The target was the hydrogenase maturation peptidase HycI, from unclassified Candidatus Omnitrophota: MTIPMFKDILKGKVVIVGIGNKMRGDDGFGPALVGEIEGSVKAVCIDAGNSPENYTGKIANENPDTVLLVDAVHLDLKPGEYEILKSSEIEKSGFTTHDISPRMFIEYLKNRTGADIYMLGIQPENISLGARMSPSVKKTLSEISELIAEACSA

The starting design was a 91-residue minibinder: HDSDYDILAIVAELLDEIRNEPMPADRQLRMLRFARHILNDLAGQVANSGNERMKRIIRDQQAELARLLPRARAQRRRERRARGEPPGPDQ

The site centred on the target helix running from Arg103 to Arg112. From the binder's first helix, Ile7 lay against the target's Tyr108 and Asn111, Ile10 and Leu14 met Met104, and Glu13 paired with Arg103. From its second helix, Phe34 sat among the target's Glu53, Thr56, Met104, Phe105 and Tyr108, and Ile38 rested on Tyr108. The binder's Arg30 and Asp41 formed salt bridges with Asp99 and Arg112, respectively. All structures and binding changes here were predicted by computer, not measured in the lab.

Each candidate was built on the best design so far, the baseline, and compared with it. Where valine took the place of Leu14, predicted affinity climbed sharply. Both side chains touched the target's Met104, but valine is a carbon smaller. Elsewhere, the binder's Asp6 now met the target's Glu107, and Asp41 settled against Tyr108, suggesting that the shorter side chain let both helices seat differently. Val14 was kept.

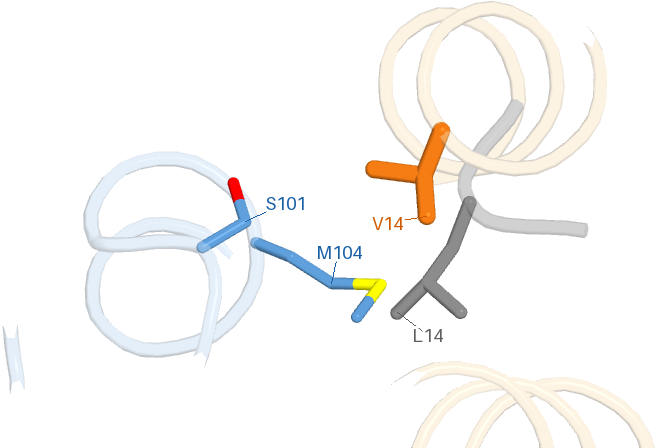
Valine in place of Leu14, with the old side chain gray, the new one orange, and the target's Ser101 and Met104 blue. These views use one predicted model apiece and draw its polar contacts as dashes; the description keeps to bonds found in a majority of the models.

Tyrosine in place of Ile10 appeared highly detrimental to predicted binding. Isoleucine had touched the target's Arg103, Met104 and Glu107. Tyrosine reached a hydrogen bond with Glu91 but gave up Met104, and the new polar contact was probably poor compensation for that hydrophobic packing. The baseline stood.

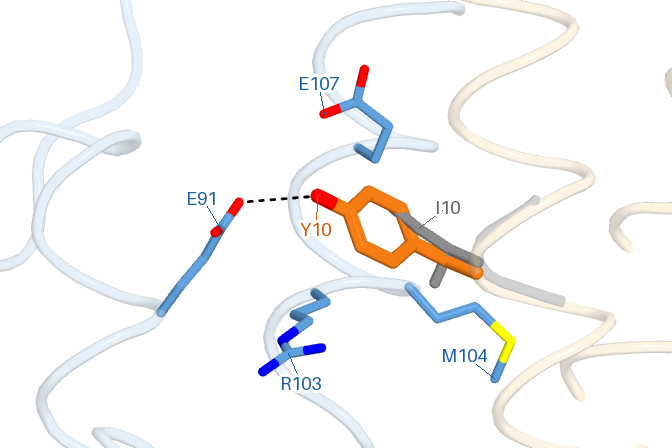
Tyrosine in place of Ile10, near the target's Glu91, Arg103, Met104 and Glu107.

For modelled binding, phenylalanine in place of Ile38 was severely detrimental. Ile38 had rested on the target's Met104 and Tyr108, whereas the variant could not be placed on the target with confidence. The rigid ring may have been too large for the space, though there were no reliable new contacts to confirm that. Ile38 stayed.

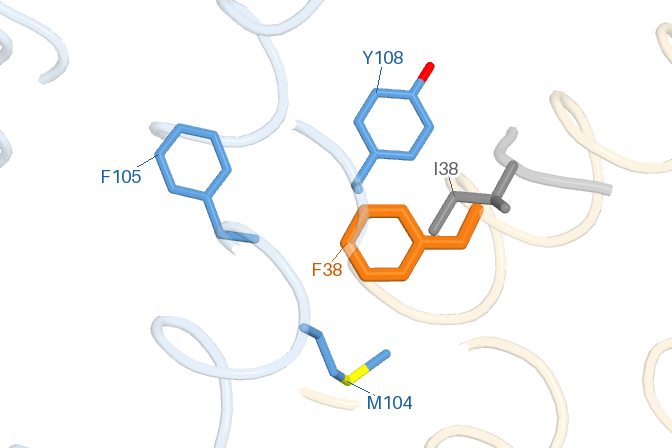
Phenylalanine in place of Ile38, with the target's Met104, Phe105 and Tyr108.

The candidate with arginine in place of Asp6 and asparagine in place of Ile10, modelled with the target, was seemingly a weaker binder. Arg6 turned a close approach of like charges into a salt bridge with the target's Glu107. Asn10 lost isoleucine's contact with Glu107, kept Arg103 and Met104, and hydrogen-bonded to the Arg103 backbone. A polar amide beside Met104 may have cost more than these bonds returned, but the swaps were not tested separately. Both were dropped.

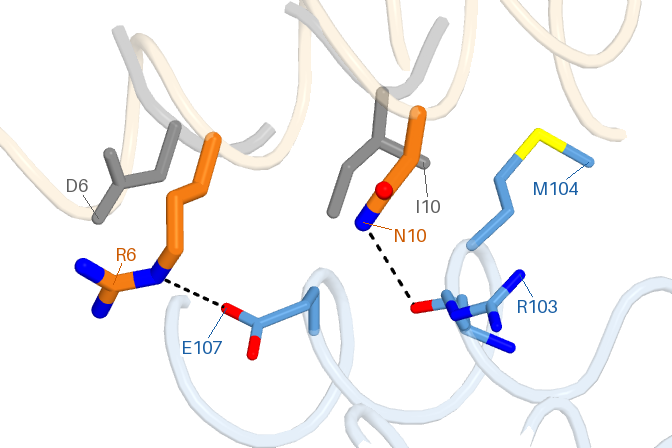
Arginine in place of Asp6 and asparagine in place of Ile10, beside the target's Arg103, Met104 and Glu107.

With valine in place of Ile7, the binder was predicted to engage the target better than the baseline did. In that baseline, Ile7 touched the target's Glu107 and Tyr108. Valine kept both and added Asn111, so trimming a carbon while retaining a branched, hydrophobic shape probably allowed a snugger fit. Val7 was carried forward.

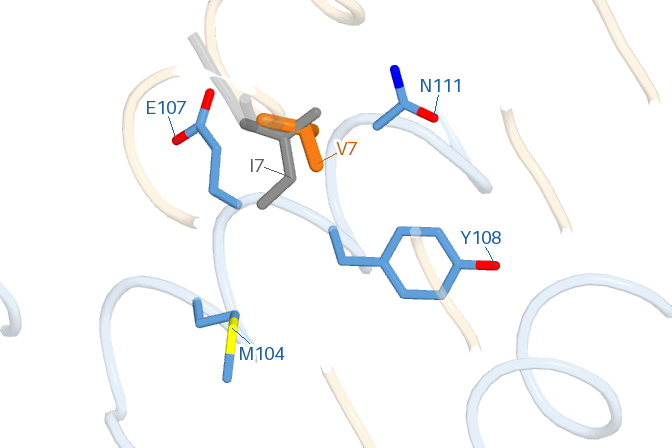
Valine in place of Ile7, with the target's Met104, Glu107, Tyr108 and Asn111.

Where glutamine replaced Met31, computed affinity rose. Methionine had only grazed the target's Met104 and the loop from Asp99 to Ser101. Glutamine, similar in length but tipped with an amide, lay against Ile100 and hydrogen-bonded to the backbone of Ser101. Loops often leave backbone groups available for bonding, which may be why a polar residue suited this spot. Gln31 joined the baseline.

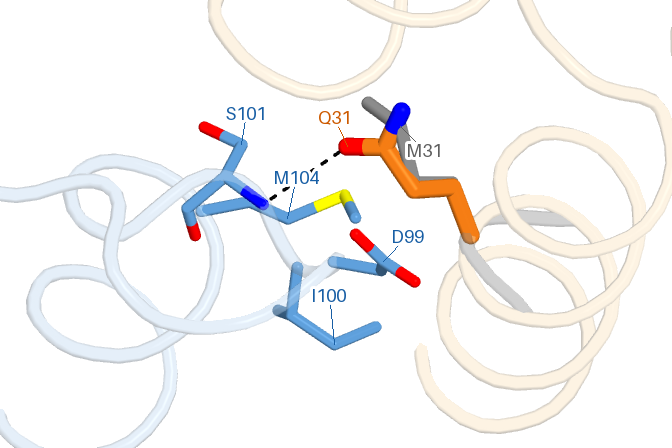
Glutamine in place of Met31, by the target's Asp99, Ile100, Ser101 and Met104.

Arginine in place of Asp4, together with alanine in place of Ile10, appeared beneficial to predicted binding. Arg4 merely brushed the target's Asn111, to which Asp4 had hydrogen-bonded, and Ala10 kept Arg103 and Met104 but lost Glu107. The gains lay elsewhere: the binder's Val11 reached Met104, and its Gln45 hydrogen-bonded to Asn111. The binder may have settled into a better position, although neither swap could be credited alone. Both were kept.

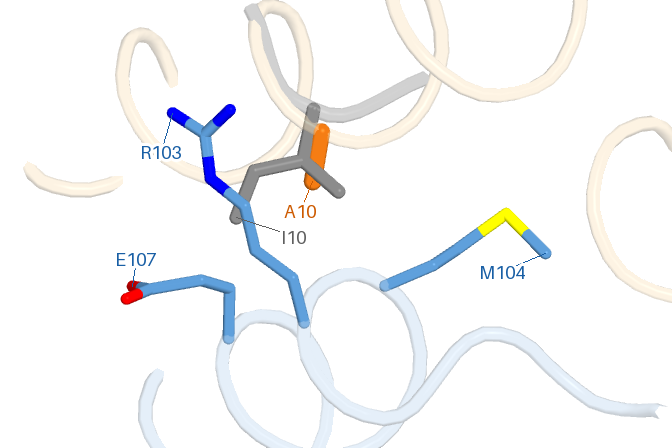
Alanine in place of Ile10, facing the target's Arg103, Met104 and Glu107.

For computed binding, isoleucine in place of His37 was roughly neutral. Histidine had leaned on the target's Tyr108 and hydrogen-bonded to it, while isoleucine found no consistent partner. Perhaps the other binder residues around Tyr108 made that contact dispensable. The baseline retained His37.

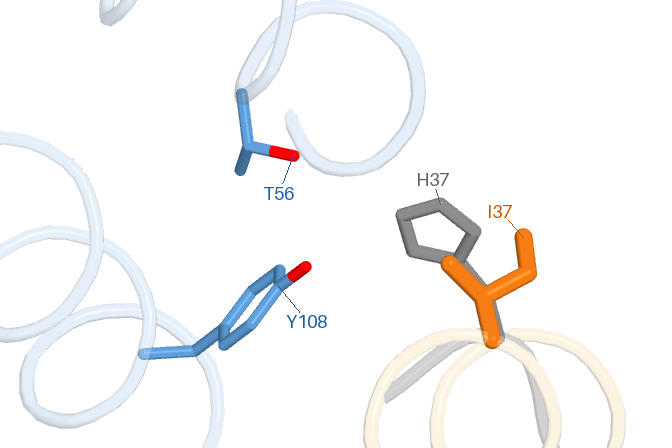
Isoleucine in place of His37, with the target's Thr56 and Tyr108.

Modelled in the complex, the candidate with lysine in place of Arg4 and tyrosine in place of Phe34 seemed to bind about as well as the baseline. Lysine kept the positive charge and, like arginine, only skimmed the target's Asn111. Tyrosine preserved most of the ring's packing, with the contact to Thr56 becoming a hydrogen bond. Neither of these conservative swaps was adopted.

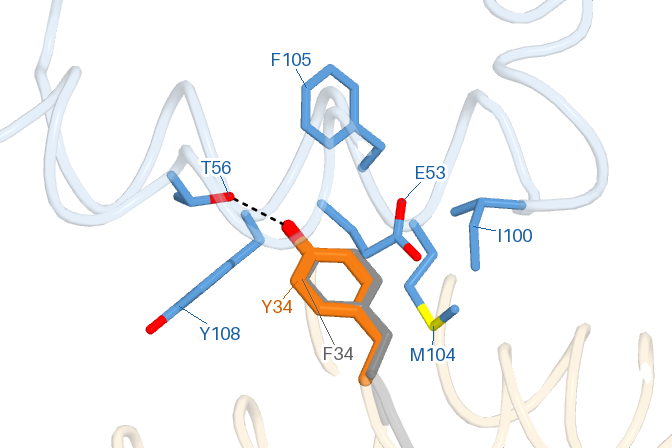
Tyrosine in place of Phe34, among the target's Glu53, Thr56, Ile100, Met104, Phe105 and Tyr108.

With histidine in place of Glu21 and arginine in place of Asp90, the binder was expected to hold the target about as well as before. Both positions lay in binder loops and made no lasting contact with the target in either version, which probably explains why the change in charge mattered so little. The baseline was unchanged.

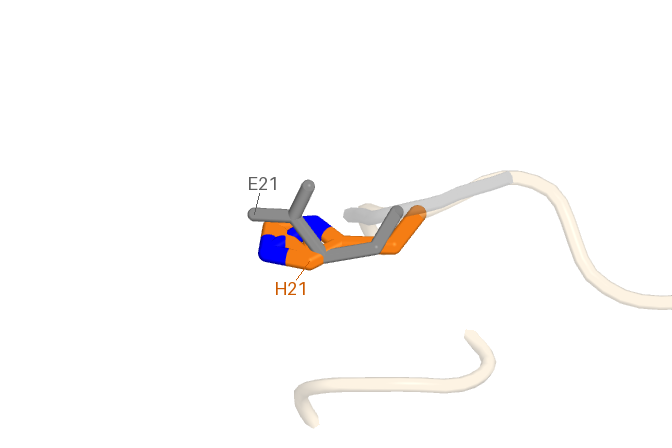
Histidine in place of Glu21, with no target residue near enough to draw.

Where valine stood in for Phe34, predicted affinity fell. Valine still touched the target's Glu53 and Met104 but lost Thr56, Ile100, Phe105 and Tyr108. A smaller side chain had been favored at binder positions 7 and 14, but here it seemingly left a broad pocket underfilled. Phe34 stayed.

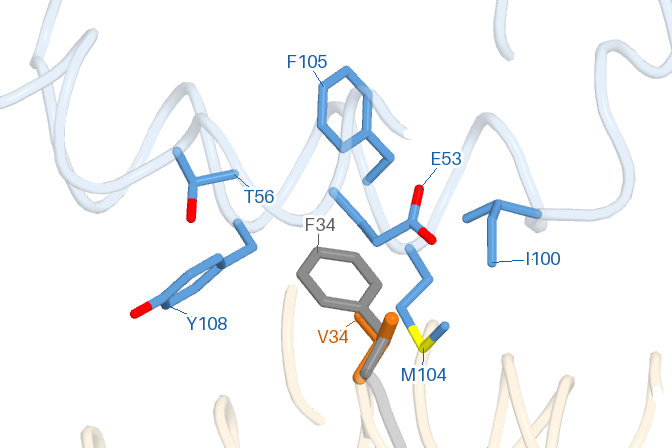
Valine in place of Phe34, with the target's Glu53, Thr56, Ile100, Met104, Phe105 and Tyr108.

Tyrosines in place of both Ala10 and Arg27 appeared detrimental to modelled binding. Tyr10 added the target's Glu107 to alanine's contacts, and Tyr27 rested on Asp99 as arginine had. The binder's Gln31 gained a hydrogen bond to the Asp99 backbone, but its Arg30 came away from Ile100 and its Gln45 lost the bond to Asn111. Bulk at position 10 was the likelier cause, given the earlier tyrosine there, although this pair could not prove it. Neither swap was kept.

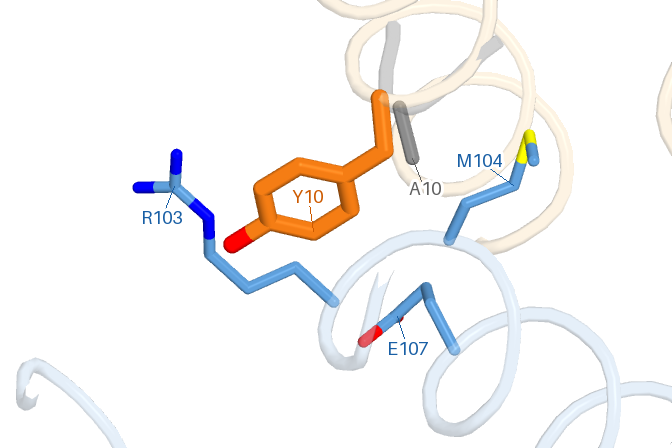
Tyrosine in place of Ala10, beside the target's Arg103, Met104 and Glu107.

For predicted binding, threonine in place of Arg30 was essentially neutral. Arginine had formed a salt bridge with the target's Glu53, hydrogen-bonded to the backbones of Asn50 and His98, and touched Ile100. Threonine simply lay against Asp99 and Ile100. The contacts did not explain why losing that polar network cost so little. Arg30 remained.

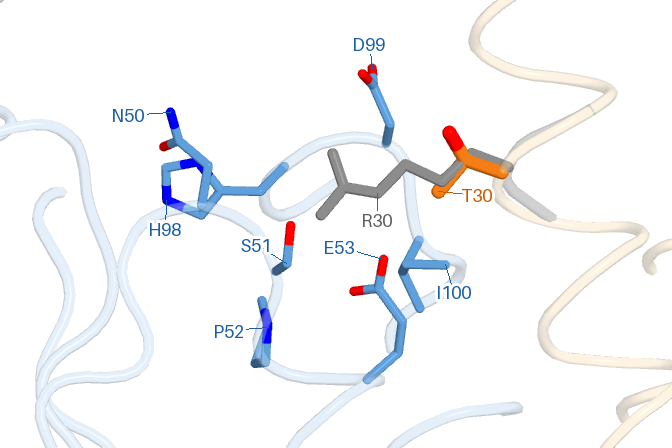
Threonine in place of Arg30, near target residues including Asn50, Glu53, His98, Asp99 and Ile100.

The candidate with tyrosine in place of Phe34 as its only swap was, as modelled, seemingly no different as a binder. The ring again occupied the same pocket and hydrogen-bonded to the target's Thr56, while the binder's Arg30 lost its bond to the His98 backbone. The pocket apparently accepted either aromatic ring, with no net reward for the hydroxyl. The baseline kept phenylalanine.

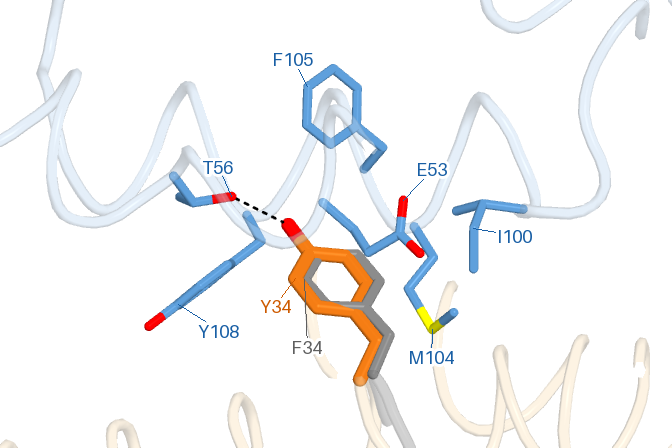
Tyrosine in place of Phe34, surrounded by the target's Glu53, Thr56, Ile100, Met104, Phe105 and Tyr108.

With tryptophan in place of Ala35, the binder was predicted to engage the target far worse than the baseline did. Alanine had only just reached the target's Met104, and with tryptophan no dependable binding arrangement emerged. The large indole probably had no room between the two proteins: a residue that makes little contact may still need to be small. The swap was discarded.

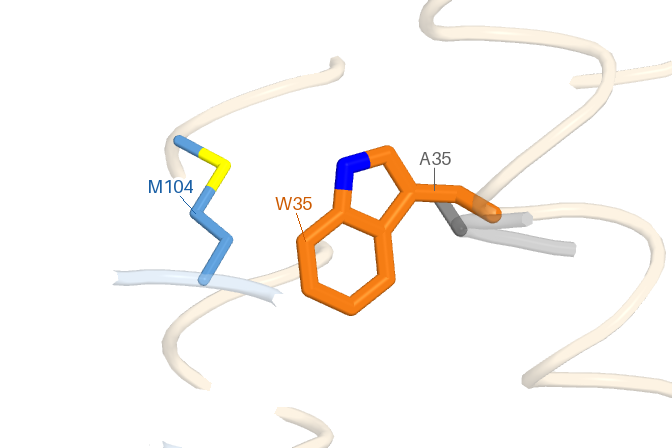
Tryptophan in place of Ala35, next to the target's Met104.

The best design overall carried Arg4, Val7, Ala10, Val14 and Gln31. It had a confidently modelled interface and was predicted to bind far better than the start: HDSRYDVLAAVAEVLDEIRNEPMPADRQLRQLRFARHILNDLAGQVANSGNERMKRIIRDQQAELARLLPRARAQRRRERRARGEPPGPDQ

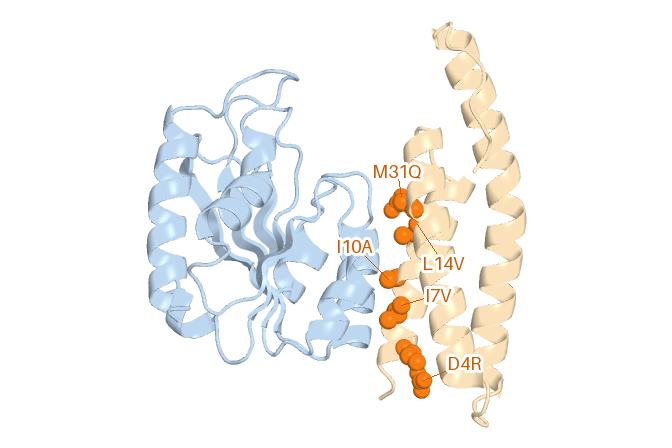
The final complex, with the target pale blue, the binder pale orange, and side chains that differ from the start as orange spheres.

Taken together, the predictions favored a binder that fitted closely around HycI's Met104 and Tyr108. On the binder's first helix, that meant compact hydrophobic residues: valine at 7 and 14, and alanine at 10, though the alanine was tested only alongside a swap at position 4. On the second helix, it meant an aromatic ring at 34, either phenylalanine or tyrosine, with a small residue at 35 and isoleucine at 38.

Around that core, the predictions favored glutamine at binder position 31, where it could bond to the target's loop backbone. Glu13, Asp41 and Gln45 also made polar contacts but were never varied, while Arg30 and His37 each tolerated a replacement. The things to avoid were large rings at 10, 35 and 38, a side chain too small to fill the pocket at 34, and possibly a polar residue at 10, beside the target's Met104.